# Tuning a helical minibinder against a Kushneria peptidase-domain protein

The target is a Kushneria peptidase S24/S26A/S26B/S26C domain-containing protein, possibly just one domain of it: MRVAYRMPMPTMLPRGEQDLAYNLGAERWQQFFAPHSHLTFLAEVVQDDEAIDPWQEGDWLVVDHSLSLRDGVLVVVNVDEAFYVYRYAHRINVPVLEGLDGQLWTGDLTNVEMVGVVSHRVQKMY

The starting minibinder has 83 residues: MSSGASPEDQEIIEIARGEYRHLAYGLIPEANRKKSKEFKREIKEVKQKYAKSFESDDLGEVLRALREASRELNELKRKYSRQ

Structure prediction before any mutation:
Amino acid sequence: MRVAYRMPMPTMLPRGEQDLAYNLGAERWQQFFAPHSHLTFLAEVVQDDEAIDPWQEGDWLVVDHSLSLRDGVLVVVNVDEAFYVYRYAHRINVPVLEGLDGQLWTGDLTNVEMVGVVSHRVQKMY
Amino acid sequence: MSSGASPEDQEIIEIARGEYRHLAYGLIPEANRKKSKEFKREIKEVKQKYAKSFESDDLGEVLRALREASRELNELKRKYSRQ
């Protein structure tokens, strides 16, 4: 599944100290989506030829470079200056990438850039 | 290896690495939209040129690399905006 970088995760900056309700909400929003915002960005699904439920073209994802690779997480990788989503897995103590269709990625893992772990899927329901 | 980036310096280094990644990654959608192998190659060349500098634990080296790489990436952005 191919995705495109769109923007850094927005930083919800404090307003004046009298705007307490906004400032508390901004802090909670930041903690939920991007506790380390300089390591987090938004990407968008731009090609769904392999459309696999629940993903659709135009869905957004939160990509976090600070999260550790572990068995079963979704990762964004950079292959020849294009971003792809794979599932990171270990098979017989060897790391592999699986497509969302279940097919094993057969490329050379030493030549792929691990961009970050997908922490959120954001889909418009209407 | 070399001396100690303090914890405060190490935090600034990670912020600078993050800013660099955002700048470099931000060019990729445009290079793909234009289907420009030249644009992709030039992005990769900047990344290779500065890769070791951004892995440094020396704050001065990382900040200098960010300044220089940002200038080069912005030049690429302007160069290919005219196509």

The target site combines strand residues, including Y5, R6, F41, F83, E113 and V115, with loop residues such as H38, L39, H65, D80 and E81. The binder's first helix lies across it, with Y25 against the aromatic strand residues. The second helix presents K40, K44 and K47 to the acidic patch around target E81.

All structures and binding outcomes here are predictions, with no measured affinities behind them. Each variant is built on and compared with the incumbent, the best design so far. Mutations always refer to the binder.

## The acidic patch and the first helix

G18Q+K47R is computed to be strongly unfavorable. In the incumbent, G18 only grazes target H38, while K47 forms salt bridges with target E81 and E113. Arginine keeps the charge but has a larger, flatter tip that might fit differently. The variant has no reliable predicted pose, however, so contacts cannot tell us which mutation is responsible.

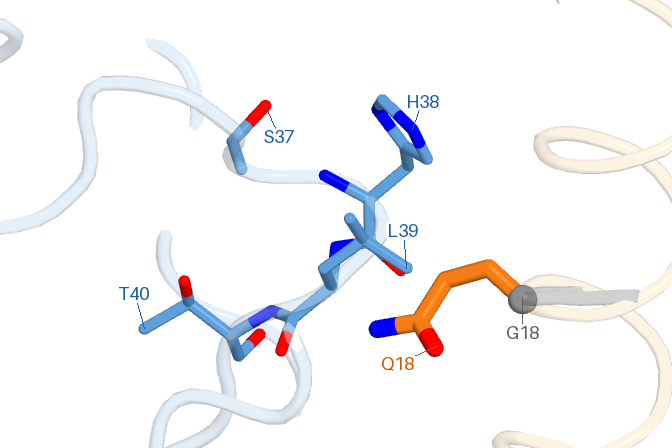
G18Q overlaid on the earlier design's pose near target H38 and L39, with the old side chain gray, the new one orange and target residues blue. The close-ups each come from a single predicted structure, whose polar contacts are dashed; only those that persist from model to model count as bonds in the text.

I28A+K47I also comes out strongly unfavorable, again without a dependable pose. I28 normally rests against target E81 and F83, and alanine is probably too short to cover that surface. Isoleucine at 47 cannot form salt bridges, so either loss could matter.

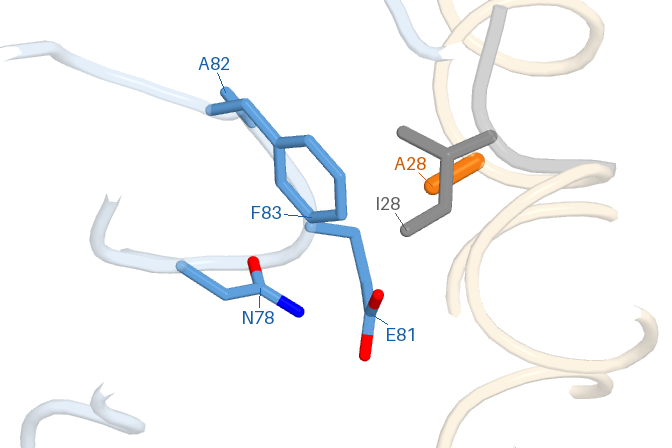
I28A overlaid on the earlier design's pose, beside target E81, A82 and F83.

For G26S+K47L, the prediction is likewise very unfavorable. G26 has only marginal contact with target Y5, and where serine would sit is unclear because the complex is not confidently modelled. A hydrophobic leucine facing carboxylates is a plausible problem. The starting design remains the incumbent.

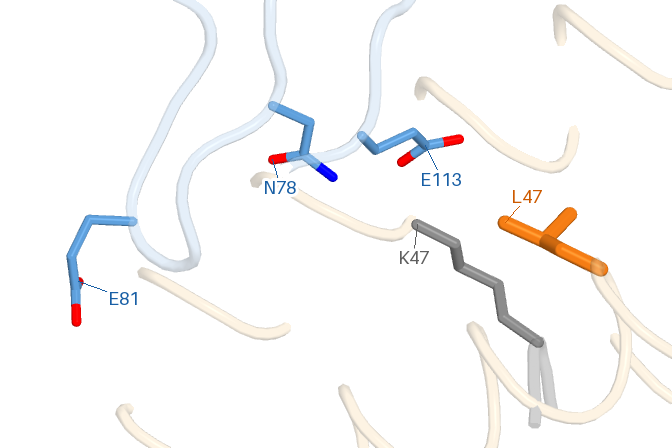
K47L with target N78, E81 and E113.

## The Y5 strand and the edges of the site

G26K+P29T is computed to be favorable and becomes the incumbent. K26 lies against target Y5, which glycine hardly reached. P29 used to pack on Y5, whereas T29 packs on target A4 and hydrogen-bonds to the Y5 backbone. Binder H22 also gains packing on Y5, though it loses its hydrogen bond to the target H38 backbone.

Lysine's long methylene chain suits an aromatic face, and threonine offers a hydroxyl that proline lacks. Replacing glycine and proline may also steady the helix. The credit belongs to the pair.

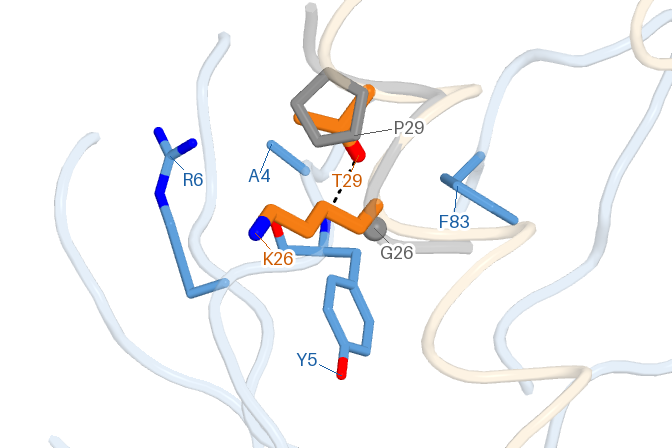
P29T and G26K beside target A4, Y5, R6 and F83.

Adding G18Q+A24R is favorable in the calculation too, and both mutations carry forward. Q18 reaches target L39, where glycine only brushed neighboring H38. A24 had no stable contact, but R24 forms a salt bridge with target E113. Binder K47 gives up E113 while keeping E81, and I15 loses its packing on target H38.

The longer side chains seem to extend the interface. G18Q is evidently tolerable here, which casts suspicion on K47R in the first variant, although the backgrounds differ.

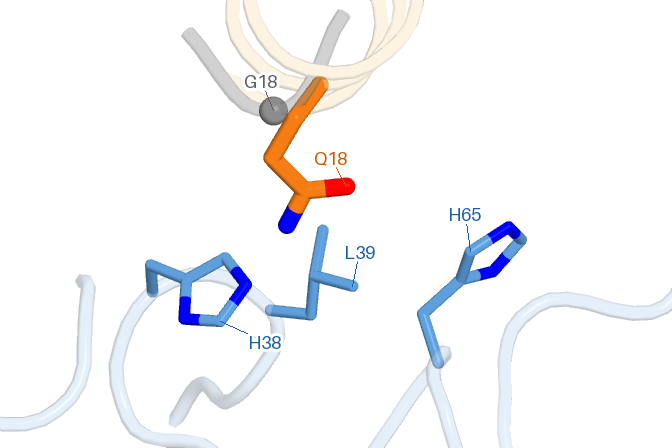
G18Q near target H38, L39 and H65.

## The aromatic center and its neighbors

Y25I+I43H is predicted to be highly unfavorable, with no convincing pose. Y25 packs against target Y5, F41, F83, E113 and V115 and hydrogen-bonds to E113, whereas I43, on the second helix, scarcely touches target E81. Isoleucine has neither tyrosine's broad ring nor its hydroxyl, making Y25I the likelier culprit.

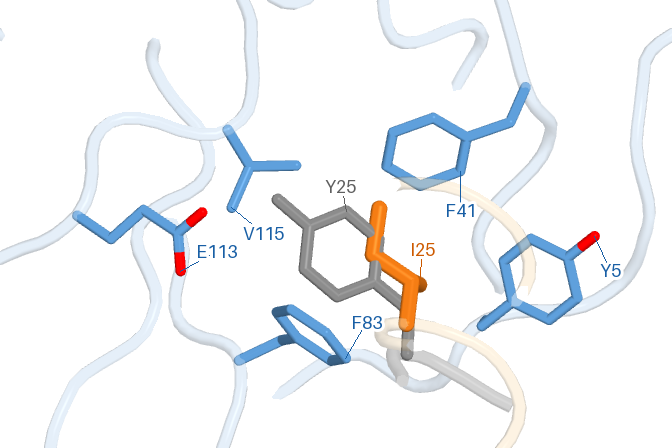
Y25I among target Y5, F41, F83, E113 and V115.

The calculation rates R21K+K47S strongly unfavorable. R21 packs on and hydrogen-bonds to target H65, but K21 only skims H65 and E113. S47 makes no lasting contact, so the salt bridge to target E81 goes as well. Charge alone may be insufficient at 21, since arginine's flat guanidinium can lie against a histidine in a way lysine's amine cannot.

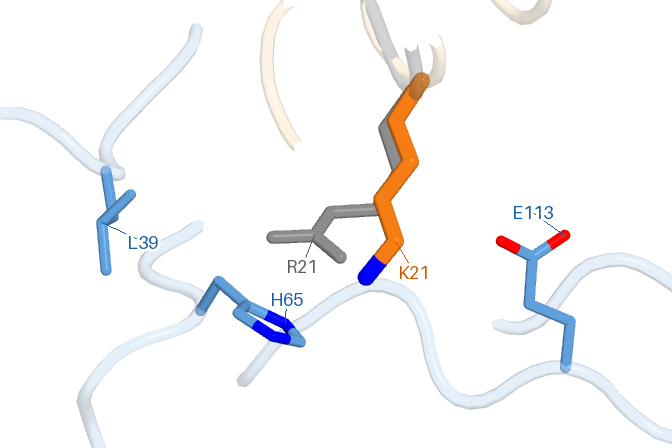
R21K with target L39, H65 and E113.

K26V+I28Y is computed to be very unfavorable and cannot be placed confidently on the target. It replaces both the lysine lying on target Y5 and the isoleucine lying on target E81 and F83. Valine is short and less suited to helices, and tyrosine may be too bulky at 28, but these are guesses without a pose.

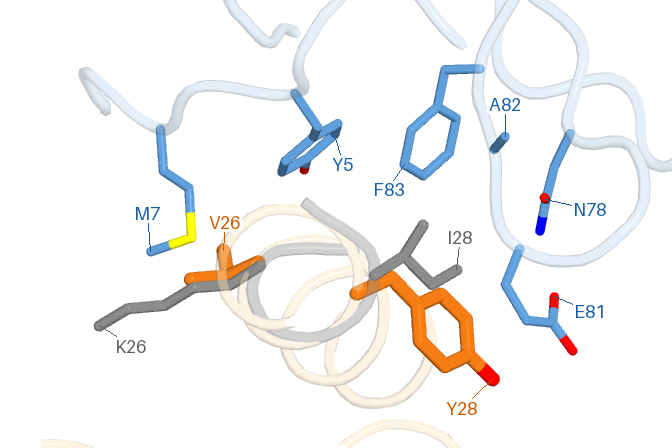
I28Y and K26V near target Y5, E81 and F83.

## R6 and the H38 loop

With H22N+R33E the computed change is favorable, giving a new incumbent. H22 hydrogen-bonded to target Y5 and packed on Y5, P8 and F41, while the smaller N22 keeps only the Y5 packing. R33 had no persistent contact and, in the starting design, sat near the similarly charged target R6. E33 forms a salt bridge with that arginine.

Elsewhere, binder I15 regains target H38 and R21 loses its hydrogen bond to target H65. Charge complementarity is the most obvious explanation for the gain, though neither mutation is tested alone.

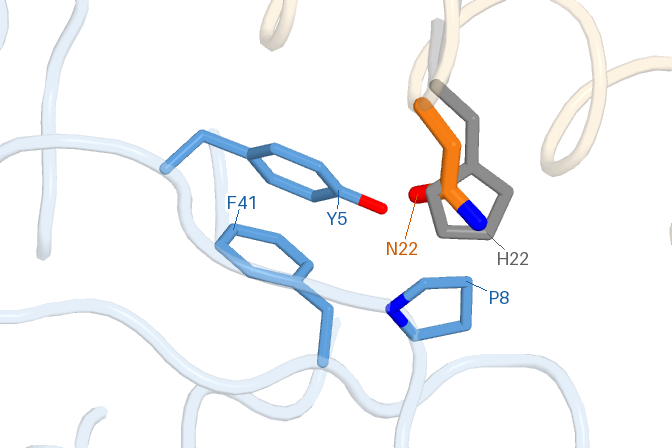
H22N beside target Y5, P8 and F41.

E14H+I15V proves strongly unfavorable in the prediction. E14 was just touching target L39 and I15 was packing on target H38, and neither replacement holds a contact. The salt bridge between binder K47 and target E81 also disappears. Valine may be too short, but an earlier incumbent improved while losing the I15 contact, so that loss is an incomplete explanation.

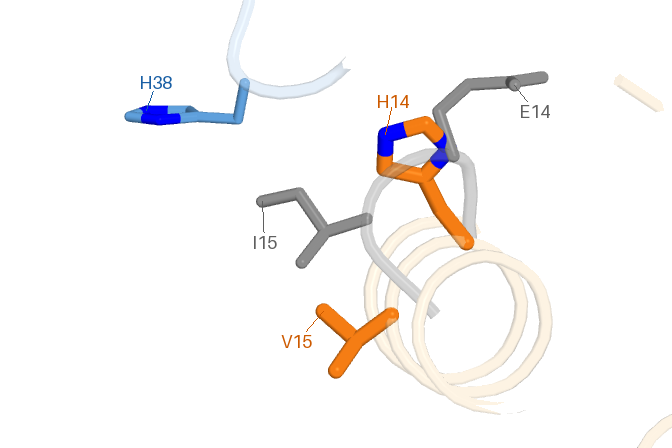
E14H and I15V near target H38.

Q18G+N22P is another pair computed to be highly unfavorable. Glycine abandons target L39, proline barely reaches target Y5, and binder I15 comes off target H38. R21 recovers its hydrogen bond to target H65, evidently without compensating. Both new residues tend to destabilize helices, which could loosen this stretch.

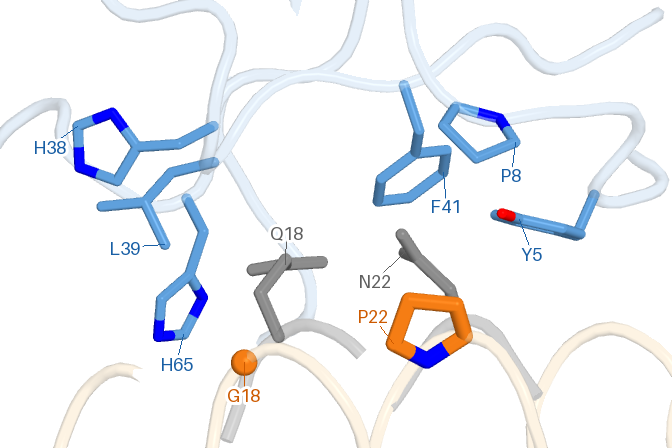
Q18G and N22P with target Y5, H38, L39 and F41.

## Around E113

The predicted effect of Y25F+K47E is very unfavorable, and no trustworthy pose emerges. Phenylalanine keeps the ring but lacks the hydroxyl that Y25 offers target E113. Glutamate at 47 turns an attraction to target E81 into a likely repulsion. Given that charge reversal, this variant cannot establish how much the hydroxyl is worth.

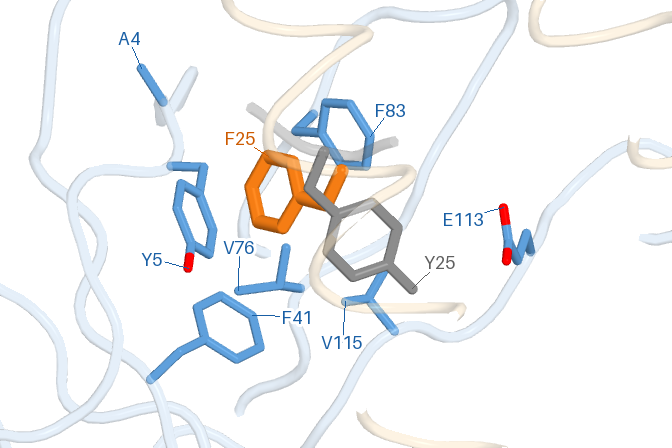
Y25F surrounded by target Y5, F41, F83, E113 and V115.

N22W+R24H is computed to be strongly unfavorable. Where N22 packed only on target Y5, W22 spreads over Y5, P8, H38, L39 and F41. Meanwhile, H24 loses the salt bridge to target E113, and binder I15 loses target H38. Histidine is shorter than arginine and mostly neutral, and tryptophan may crowd the loop. Broader contact does not guarantee better predicted binding.

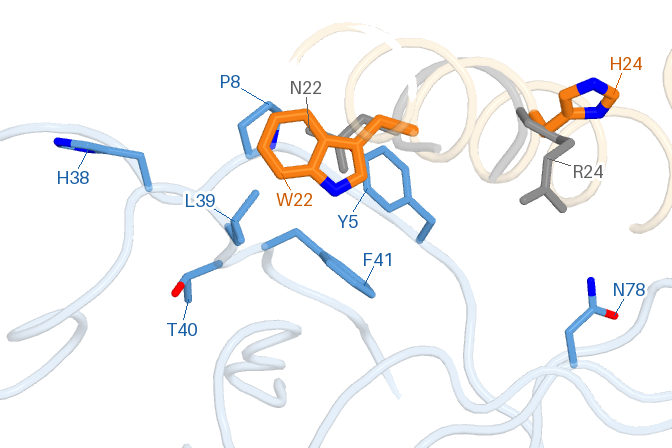
N22W and R24H near target Y5, P8, H38, L39 and F41.

## The E81 loop and the flanking contacts

K26F+N32L also gives a strongly unfavorable prediction. F26 packs on target Y5 as lysine did. L32 packs on target A82 but cannot make N32's hydrogen bond to the target E81 backbone, possibly leaving a polar group unsatisfied. Hydrogen bonds appear from binder R21, N22 and K40 to target H65, Y5 and the D80 backbone, respectively, so the contacts do not readily explain a drop this large.

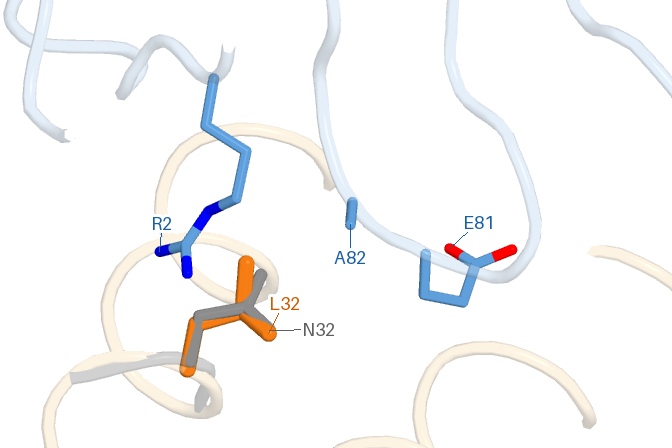
N32L beside target R2, E81 and A82.

K40Q+K47Y is computed to be unfavorable, though less severely. Q40 preserves the packing on target E81, but Y47 makes no steady contact in place of the salt bridge. Binder N22 gains a hydrogen bond to target Y5, and I15 loses target H38. Removing positive charge beside an acidic loop probably accounts for the decline.

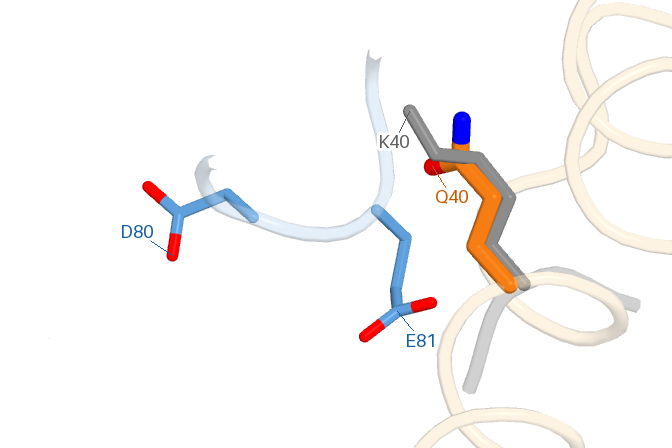
K40Q next to target D80 and E81.

Q18G+R24A comes out unfavorable in the calculation, so the incumbent stays. Restoring these starting residues removes the packing on target L39 and the salt bridge to target E113. This supports the value of Q18 and R24 together in the newer background, without separating their contributions.

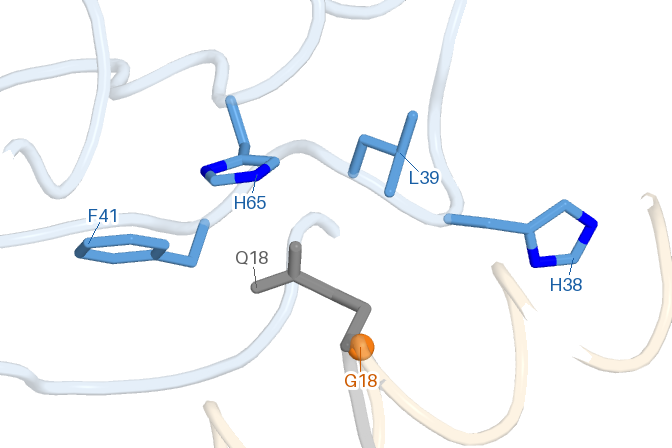
Q18G near target H38, L39, F41 and H65.

## The whole interface

The best design carries G18Q+H22N+A24R+G26K+P29T+R33E. It is computed to be far more favorable than the start, and its interface is predicted with confidence.

Its sequence is: MSSGASPEDQEIIEIARQEYRNLRYKLITEANEKKSKEFKREIKEVKQKYAKSFESDDLGEVLRALREASRELNELKRKYSRQ

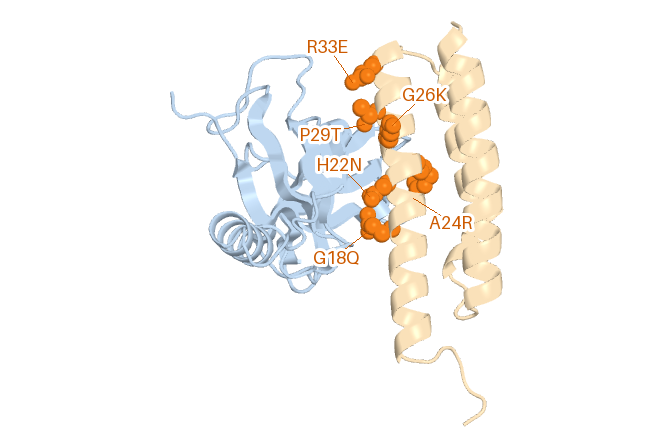
The final complex, with the target pale blue, the binder pale orange and side chains that differ from the start as orange spheres.

Because mutations come in pairs, preferences at individual positions are inferences. The predictions favor a tyrosine at binder position 25, covering target Y5, F41, F83 and V115 and hydrogen-bonding to E113, with a medium-sized hydrophobic I28 beside it. Along the target's Y5 strand, they favor a compact polar N22, a long flexible K26 and a hydrogen-bonding T29. N32 supplies a polar partner for the target E81 backbone, while I15, Q18 and R21 reach target H38, L39 and H65.

Around that center, the predictions favor complementary charges: R24 for target E113, E33 for target R6, and K40, K44 and K47 for the D80 and E81 loop. Every variant that replaces K47 is computed to be unfavorable, even the one with arginine.

The models argue against removing those charges, putting glycine or proline back into the contact helix, and adding bulky hydrophobic residues simply to touch more of the target.